# Designing an antibody Fv against Darcynin

Target, bacterial Darcynin: MSTEPQTMTLFMLVRTTPAWLALAPKDRFAFFDAHIDPLLAAQPAVKLRFYDAEFYDARVSDVLVWETADQAAYRAIVEGLRETPFWDHYFHIVDIIPAIENAYADHYDAKLIGAAA

Starting design, with heavy (HC) and light (LC) chains each numbered sequentially: VH: EVKLEESGGGLVQPGGSMKLSCAASGFKVSEKTIDWVRQSPEKGLEWVAEIMKESLGGAIHYAESVKGRFTVSRDDSKSSVYLQMNSLRAEDTGIYYCSGSYLDYWGQGTLVTVSA VL: QVVLTQSPGIMSASPGEKVTITCSASSSKYLMYWFQQKPGTSPKLWIYSTSFLSSGVPARFRGSGSGTSYSLTISRMEAEDAATYYCQQNGENYVTFGGGTKLEIK

A model of the two together, with the target as the first chain:
């Protein structure tokens, strides 16, 4: 049985607020540089990918996909986010869905779902 | 340590050309949005142009006062951003700064004097 | 393009005095940025996103405002606060600065 830290993917589903939508693009980019980038730089074990979703879902405007095997690092970032206007001022947090890639296939030593043979 | 350093300023006659350099250290120049801002006693601080970081498409924008005369370019191999200034006018005189991450940090500036 | 008008252009304050510098925007904005500049040096981002102090900025500074009216406040003037202060805003693909306010110590 493996004792290695499990890599998890956390899908943070958010919806922009009127406060965020009112900002100019540069204000939004500057906000990320000032508040988000330092949190990520402090926790290099955590990767973030940011996806626009408003074209496909009326409830969720964006999906932040966090990937890490270091859950303490992820929690440190979330604590930091809660101290910025990101949390419940610019974005409403709709849900956070933790997942493990291909856990079923790994458990049964089976072919990865969606992989080419 | 993140650092920006401007160079290439000097004296130039009206109608002349000059190329400024902004040398970056401590980061890849394509990973940050870089702005050019100038300063004169008459106008104070005046934004001139920007080149967006590559992850945002690398778009270049110019102040109306310099459109068609100034060109921004970026060269990652030399860790530099450039401001090519053509058809210079007396009102282009000032200290030229390059600045990163949406004006968060600045070089020390290089003086451009446009005088007959 | 949005024009920023700073007031006053020049002012003096005694040590310990409360200082307020204003920045009026020609149309409604949501965020304002402030820069401090001392002679012979480059500007420093002092207050970002209207009310957040940059690293190393003394707690006596405060930014506030909304719409067309923004301000930088120093609760108790110190000699080291003598400088020129500029407000700045972001348009969609452009940036503008206020004309500056020179703050002197009495």
């Amino acid at each position: 049985m493996s004792t290695e830290p499990q890599t998890m993917t956390l899908f943070m589903l958010v919806r922009t607020t009127p406060a965020w939508l009112a900002l100019a693009p540069k204000d939004r980019f500057a906000f990320f540089d000032a508040h988000i980038d330092p949190l990520l730089a402090a926790q290099p074990a955590v990767k973030l990918r940011f996806y626009d979703a408003e074209f496909y879902d009326a409830r969720v405007s964006d999906v932040l996909v966090w990937e890490t095997a270091d859950q303490a690092a992820y929690r440190a970032i979330v604590e930091g986010l809660r101290e910025t206007p990101f949390w419940d001022h610019y974005f409403h947090i709709v849900d956070i869905i933790p997942a493990i890639e291909n856990a079923y296939a790994d458990h049964y030593d089976a072919k990865l779902i969606g992989a080419a043979a | 340590e993140v650092k920006l350093e401007e160079s290439g300023g000097g004296l130039v006659q009206p109608g002349g050309s000059m190329k400024l350099s902004c040398a970056a250290s401590g980061f890849k120049v394509s990973e940050k949005t870089i702005d050019w801002v100038r300063q004169s006693p008459e106008k104070g601080l005046e934004w001139v142009a920007e080149i967006m970081k590559e992850s945002l498409g690398g778009a270049i924008h110019y102040a109306e006062s310099v459109k068609g005369r100034f060109t921004v370019s970026r060269d990652d191999s030399k860790s530099s951003v450039y401001l090519q200034m053509n058809s210079l006018r007396a009102e282009d005189t000032g200290i030229y700064y390059c600045s990163g991450s949406y004006l968060d940090y600045w070089g020390q500036g290089t003086l451009v004097t446009v005088s007959a | 393009q949005v024009v920023l008008t700073q007031s006053p252009g020049i002012m003096s304050a005694s040590p310990g005095e409360k200082v307020t510098i204003t920045c009026s925007a020609s149309s409604s904005k949501y965020l304002m940025y402030w820069f401090q500049q001392k002679p012979g040096t480059s500007p420093k981002l002092w207050i970002y996103s209207t009310s957040f102090l940059s690293s190393g900025v003394p707690a006596r500074f405060r930014g506030s405002g909304s719409g067309t009216s923004y301000s930088l406040t120093i609760s108790r003037m110190e000699a080291e606060d003598a400088a020129t202060y500029y407000c700045q805003q972001n348009g969609e693909n452009y940036v503008t600065f206020g004309g500056g306010t020179k703050l002197e110590i009495k």

All structures and outcomes here are model predictions, so experiments might show something different.

## 1. HC Y102L and LC F52L

Q: How is predicted binding affected by HC Y102L with LC F52L?

A: Very negatively. In the starting design, HC Y102 rests against target F29, A30 and D33, and LC F52 against target H35 and P85. The variant cannot be placed reliably on the target, perhaps because the leucines lack those broad aromatic faces. The start remains the working design.

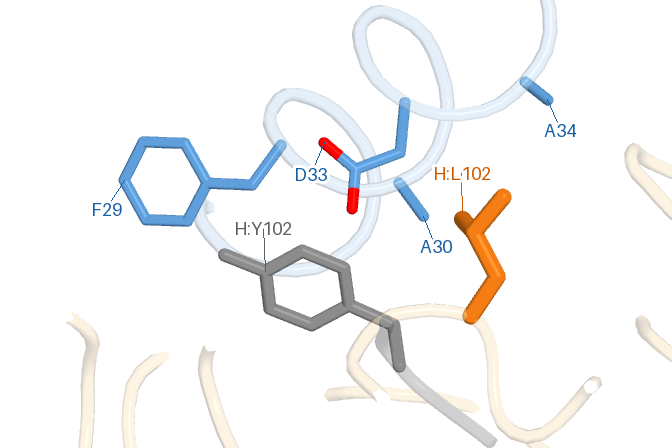
HC Y102L overlaid on the earlier pose, with the old side chain gray, the new one orange, and target F29, A30, D33 and A34 blue. In every panel, a dashed line is a polar contact in that particular model; only those that persist from model to model count as bonds in the text.

## 2. HC Y102F, HC D104N and LC F52W

Q: Are HC Y102F, HC D104N and LC F52W harmful or helpful to the modelled complex?

A: Very helpful. Without the hydroxyl, HC F102 keeps tyrosine's contacts and adds target K26. HC N104 meets target A34, where aspartate had no steady partner, and removing its negative charge may suit this acidic helix. The larger LC W52 leaves target H35 and covers T84, P85 and H89. The mutations share the credit, and all enter the working design.

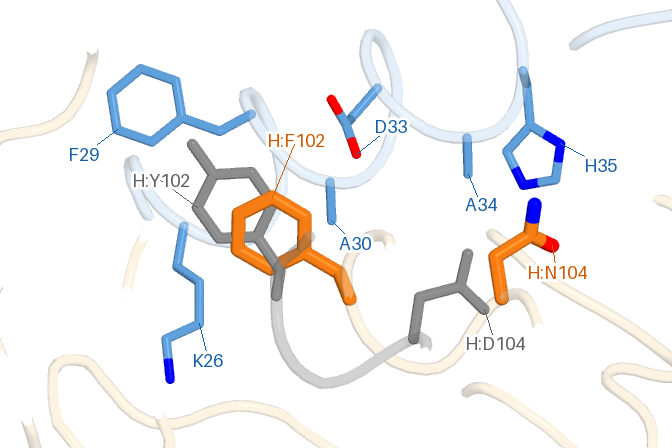
HC Y102F and D104N beside target K26, F29, A30, D33, A34 and H35.

## 3. HC K53R and LC Y33L

Q: HC K53R with LC Y33L would impair recognition of the target. True?

A: Not true; predicted recognition improves. In CDR-H2, HC K53 forms a salt bridge with target D33, while arginine's broader charged group also reaches D37. LC L33 gives up tyrosine's hydrogen bond to target D27. The added bridge may outweigh that loss, though neither mutation is tested alone. Both are carried forward.

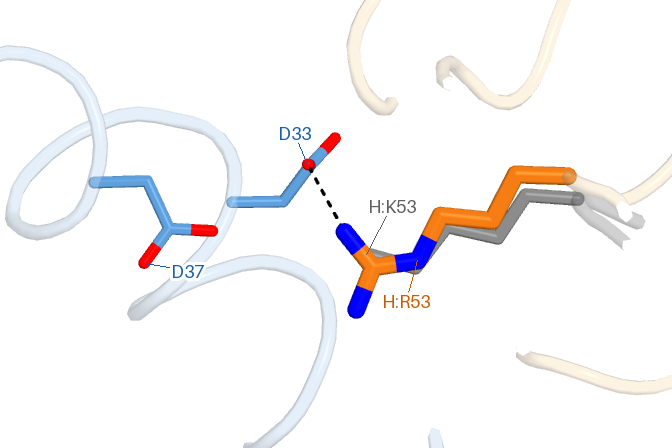
HC K53R beside target D33 and D37.

## 4. HC S101D and HC F102Y

Q: True or false: HC S101D with HC F102Y strengthens binding.

A: False; predicted binding gets much weaker. HC S101 in CDR-H3 hydrogen-bonds to the backbone and side chain of target D33. Aspartate puts a like charge there, which probably repels it. HC Y102 loses contact with target D33, the pose shifts, and the bridge from HC R53 to target D37 breaks. Neither mutation is kept.

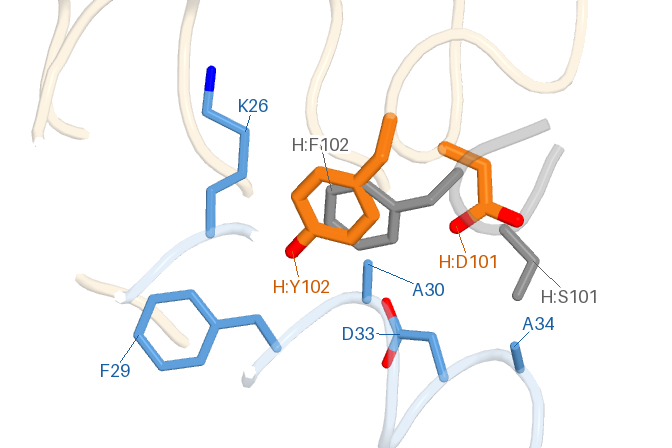
HC S101D and F102Y beside target K26, F29, A30, D33 and A34.

## 5. HC F102T and LC Y30P

Q: Do HC F102T and LC Y30P compromise recognition of the target?

A: Yes, modelled recognition suffers badly. HC F102 lies across target K26, F29, A30 and D33, whereas threonine only grazes K26, D27 and A30. LC P30 likewise retains little of tyrosine's contact with target A22. Both replacements seem too small to cover these surfaces, and the working design stands.

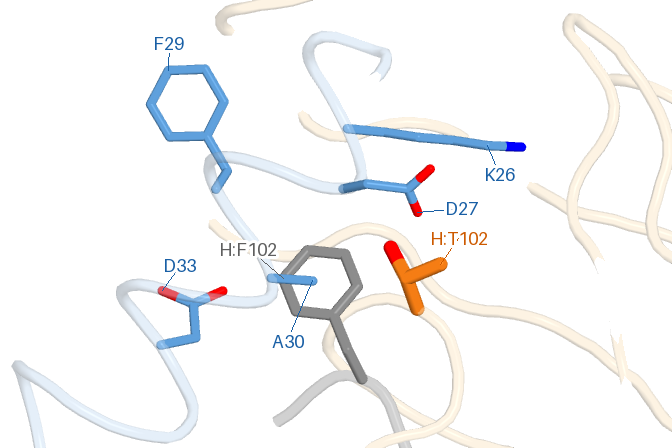
HC F102T beside target K26, D27, F29, A30 and D33.

## 6. LC Y48L, LC N90D and LC G91D

Q: How do LC Y48L, N90D and G91D affect computed binding?

A: Negatively, by a wide margin. The framework residue LC Y48 touches target F31, H35 and P85, but leucine reaches only H35. LC D90 replaces a hydrogen bond to target D27 with a likely charge repulsion, and LC D91 finds no steady partner. All are discarded.

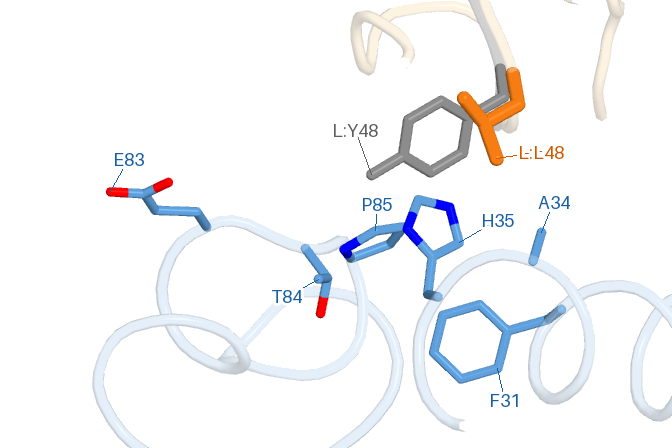
LC Y48L beside target F31, A34, H35, E83, T84 and P85.

## 7. LC E92D and LC Y94P

Q: Is LC E92D with LC Y94P harmful or helpful to the complex?

A: It is predicted to be very harmful. LC E92 only brushes target K26, while LC Y94 makes a backbone hydrogen bond to it. Proline may distort this part of CDR-L3, but the variant yields no trustworthy pose to confirm that. The working design is unchanged.

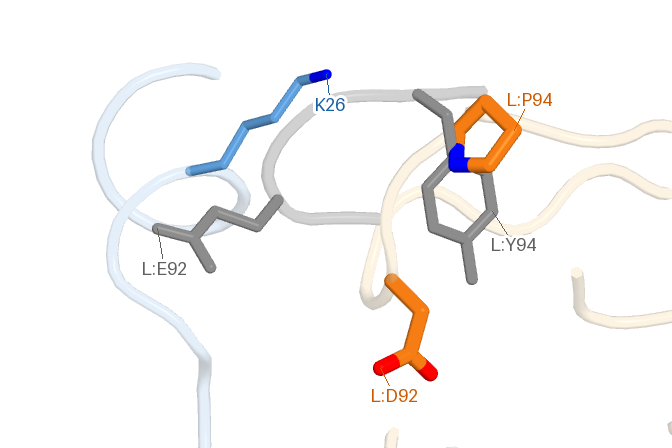
LC E92D and Y94P overlaid on the earlier pose, near target K26.

## 8. HC E31A, HC E50H and HC L56Y

Q: HC E31A, E50H and L56Y would impair recognition. True?

A: True, predicted recognition is greatly impaired. HC position 31 has no steady contact before or after. HC H50 trades a salt bridge with target K26 for a hydrogen bond and packing. HC Y56 keeps leucine's contact with target F29 and adds hydrogen bonds to D37 and the D33 backbone. However, HC K32 loses its bridge to target D33, so lost charge pairing may outweigh the new contacts. None of the mutations is kept.

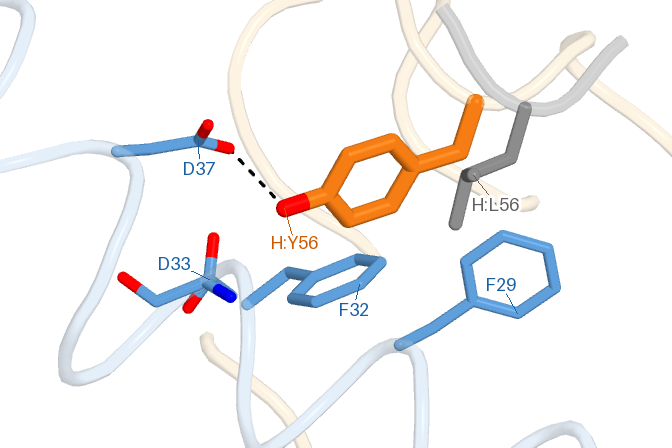
HC L56Y near target F29, F32, D33 and D37, with the old binder overlaid on the new pose.

## 9. LC L31V and LC G91V

Q: True or false: LC L31V with LC G91V strengthens binding.

A: True, predicted binding improves. The shorter LC V31 lets go of target L23 but stays against D27 and gains a backbone hydrogen bond to it. LC V91 turns glycine's faint contact with target K26 into a backbone hydrogen bond. The branched valines may steady their loops, offsetting the lost hydrogen bond between LC N90 and target D27. Both join the working design.

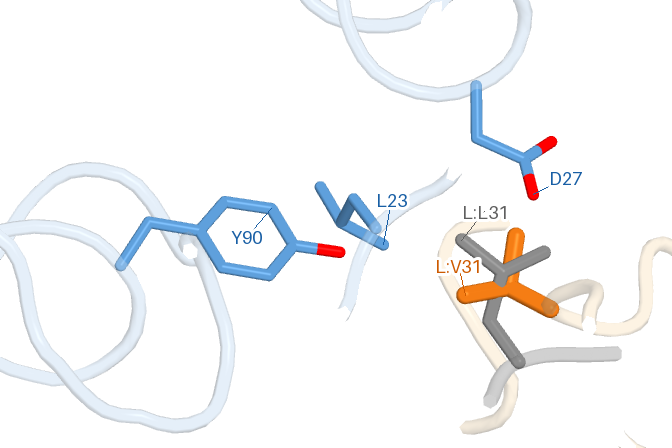
LC L31V beside target L23, D27 and Y90.

## 10. HC S101N and LC E92P

Q: Do HC S101N and LC E92P compromise recognition?

A: Yes, computed recognition declines. HC N101 keeps the hydrogen bond to the target D33 backbone but loses the one to its side chain. Salt bridges from HC K32 to target D33 and HC R53 to target D37 also go, suggesting that asparagine crowds this polar cluster. LC P92 loses a faint contact with target K26. Both mutations are dropped.

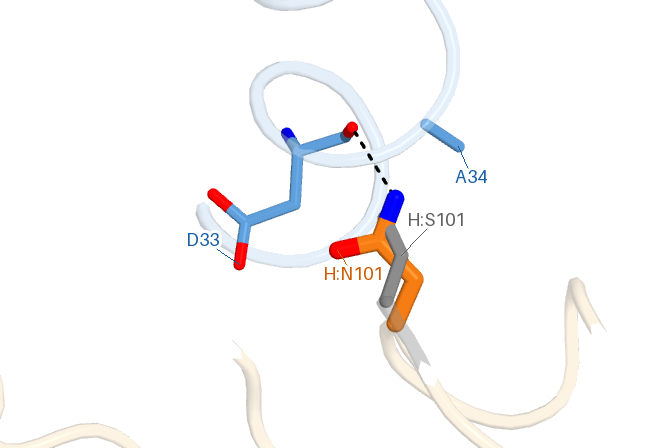
HC S101N beside target D33 and A34.

## 11. HC E50D and HC F102Y

Q: How is modelled binding affected by HC E50D with HC F102Y?

A: Very negatively. HC D50 still pairs with target K26, and HC Y102 touches the same residues as phenylalanine, so the direct contacts do not explain the drop. The pose shifts, however: HC N104 leaves target A34, and HC S101 loses its bond to the target D33 backbone. The working design stands.

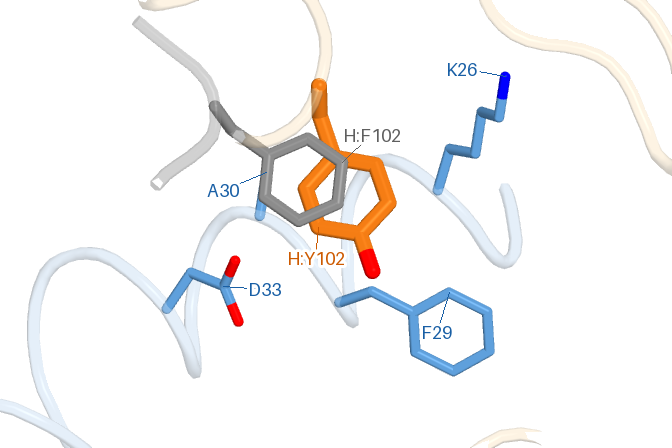
HC F102Y beside target K26, F29, A30 and D33.

## 12. HC E50Y, HC F102K and LC V31Y

Q: Are HC E50Y, HC F102K and LC V31Y harmful or helpful to the predicted complex?

A: Very harmful. The variant removes the acid paired with target K26, puts a positive charge where a ring lay against that lysine, and adds bulk beside target D27. Any of these could matter, but no reliable pose emerges. None is carried forward.

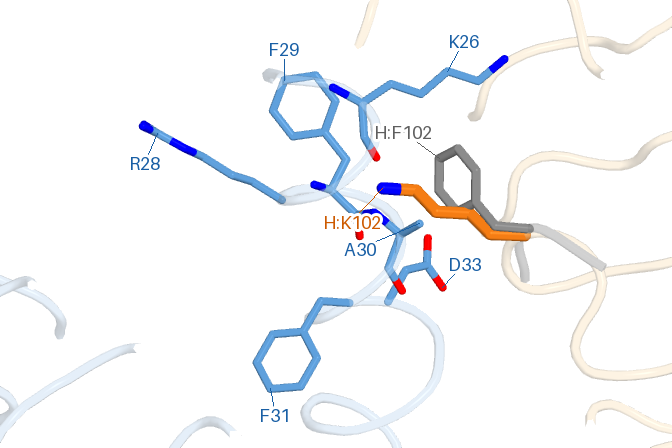
HC F102K overlaid on the earlier pose, near target K26, R28, F29, A30, F31 and D33.

## 13. LC S54D and LC E92P

Q: LC S54D with LC E92P would impair recognition. True?

A: True, recognition is expected to fall sharply. Before and after, LC position 54 has no steady contact and LC position 92 only skims target K26, which explains little. The effect may be indirect, since backbone hydrogen bonds are lost between HC S101 and target D33, HC N104 and target A34, and LC V31 and target D27. Neither mutation is kept.

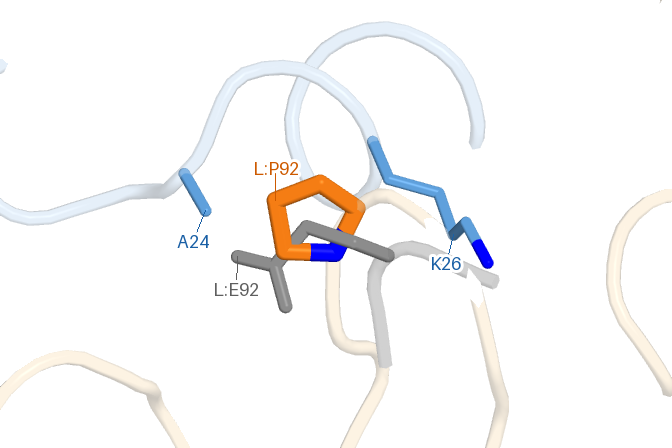
LC E92P beside target A24 and K26.

## 14. HC F102R and LC Y48K

Q: True or false: HC F102R with LC Y48K strengthens binding.

A: False; predicted binding is far weaker. HC F102 covers the patch around target F29 and A30, and LC Y48 covers target F31, H35 and P85. Flexible, charged side chains probably suit these largely nonpolar surfaces poorly, although the variant's placement is too uncertain to show new contacts. The working design is unchanged.

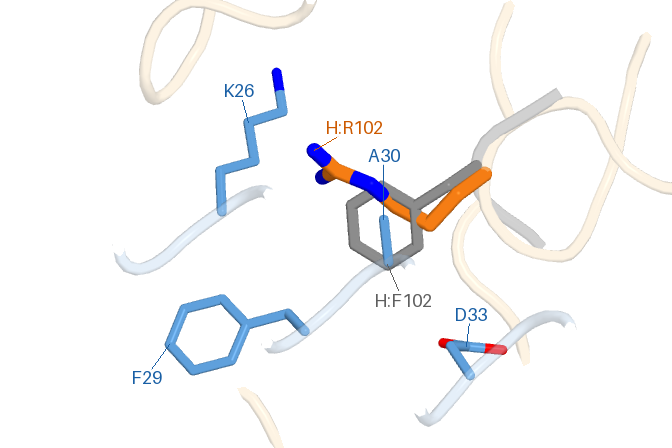
HC F102R overlaid on the earlier pose, near target K26, F29, A30 and D33.

## 15. HC S101F, HC F102Y and LC W52F

Q: Do HC S101F, HC F102Y and LC W52F compromise recognition?

A: Yes, predicted recognition is severely compromised. HC F101 lacks serine's hydrogen-bonding hydroxyl and hardly reaches target D33. HC Y102 loses target K26, and the smaller LC F52 keeps target P85 and H89 but loses T84. All are discarded.

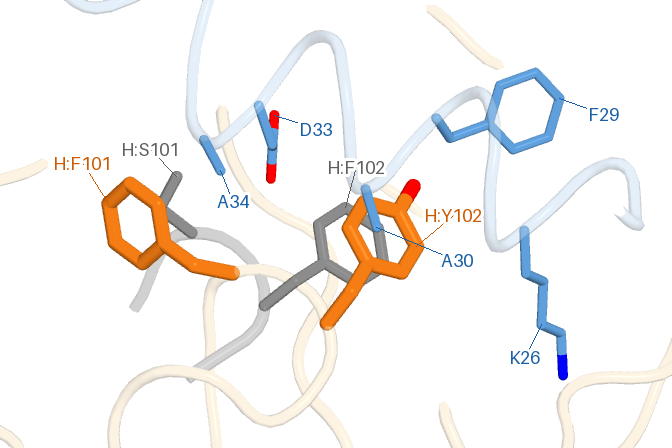
HC S101F and F102Y beside target K26, F29, A30, D33 and A34.

## What Darcynin wants from a binder

The best design is variant 9, predicted to bind far better than the start. It carries HC K53R, Y102F and D104N, with LC L31V, Y33L, F52W and G91V.

Final design: VH: EVKLEESGGGLVQPGGSMKLSCAASGFKVSEKTIDWVRQSPEKGLEWVAEIMRESLGGAIHYAESVKGRFTVSRDDSKSSVYLQMNSLRAEDTGIYYCSGSFLNYWGQGTLVTVSA VL: QVVLTQSPGIMSASPGEKVTITCSASSSKYVMLWFQQKPGTSPKLWIYSTSWLSSGVPARFRGSGSGTSYSLTISRMEAEDAATYYCQQNVENYVTFGGGTKLEIK

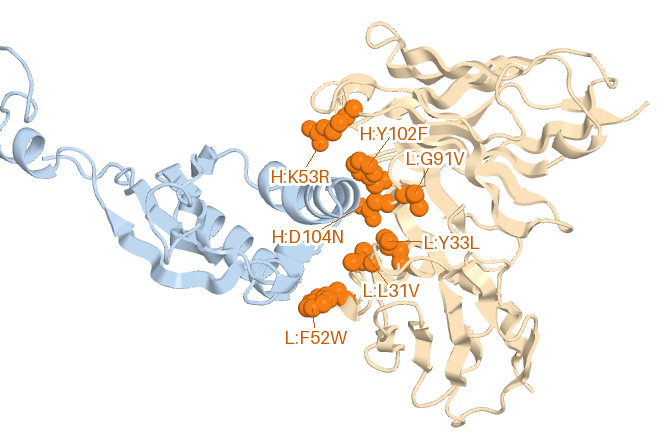
The final complex, with Darcynin pale blue, the binder pale orange, and side chains that differ from the start as orange spheres.

Every variant combines mutations, so preferences at single positions are inferences. The predictions favor aromatic packing: phenylalanine at HC 102 across target K26, F29, A30 and D33, tyrosine at LC 48 against target F31, H35 and P85, and tryptophan at LC 52 over target T84, P85 and H89.

Around these rings they favor complementary charge, with HC K32 and R53 facing the acidic patch of target D33 and D37, and HC E50 facing target K26. Small, neutral polar residues, HC S101 and N104, hydrogen-bond to target D33 and A34. Valines at LC 31 and 91, along with LC Y94, supply backbone hydrogen bonds to target D27 and K26.

The predictions disfavor variants that put acids beside target D27 or D33, replace the central rings with small or charged side chains, enlarge HC S101, alter HC E50, or introduce proline into CDR-L1 or CDR-L3.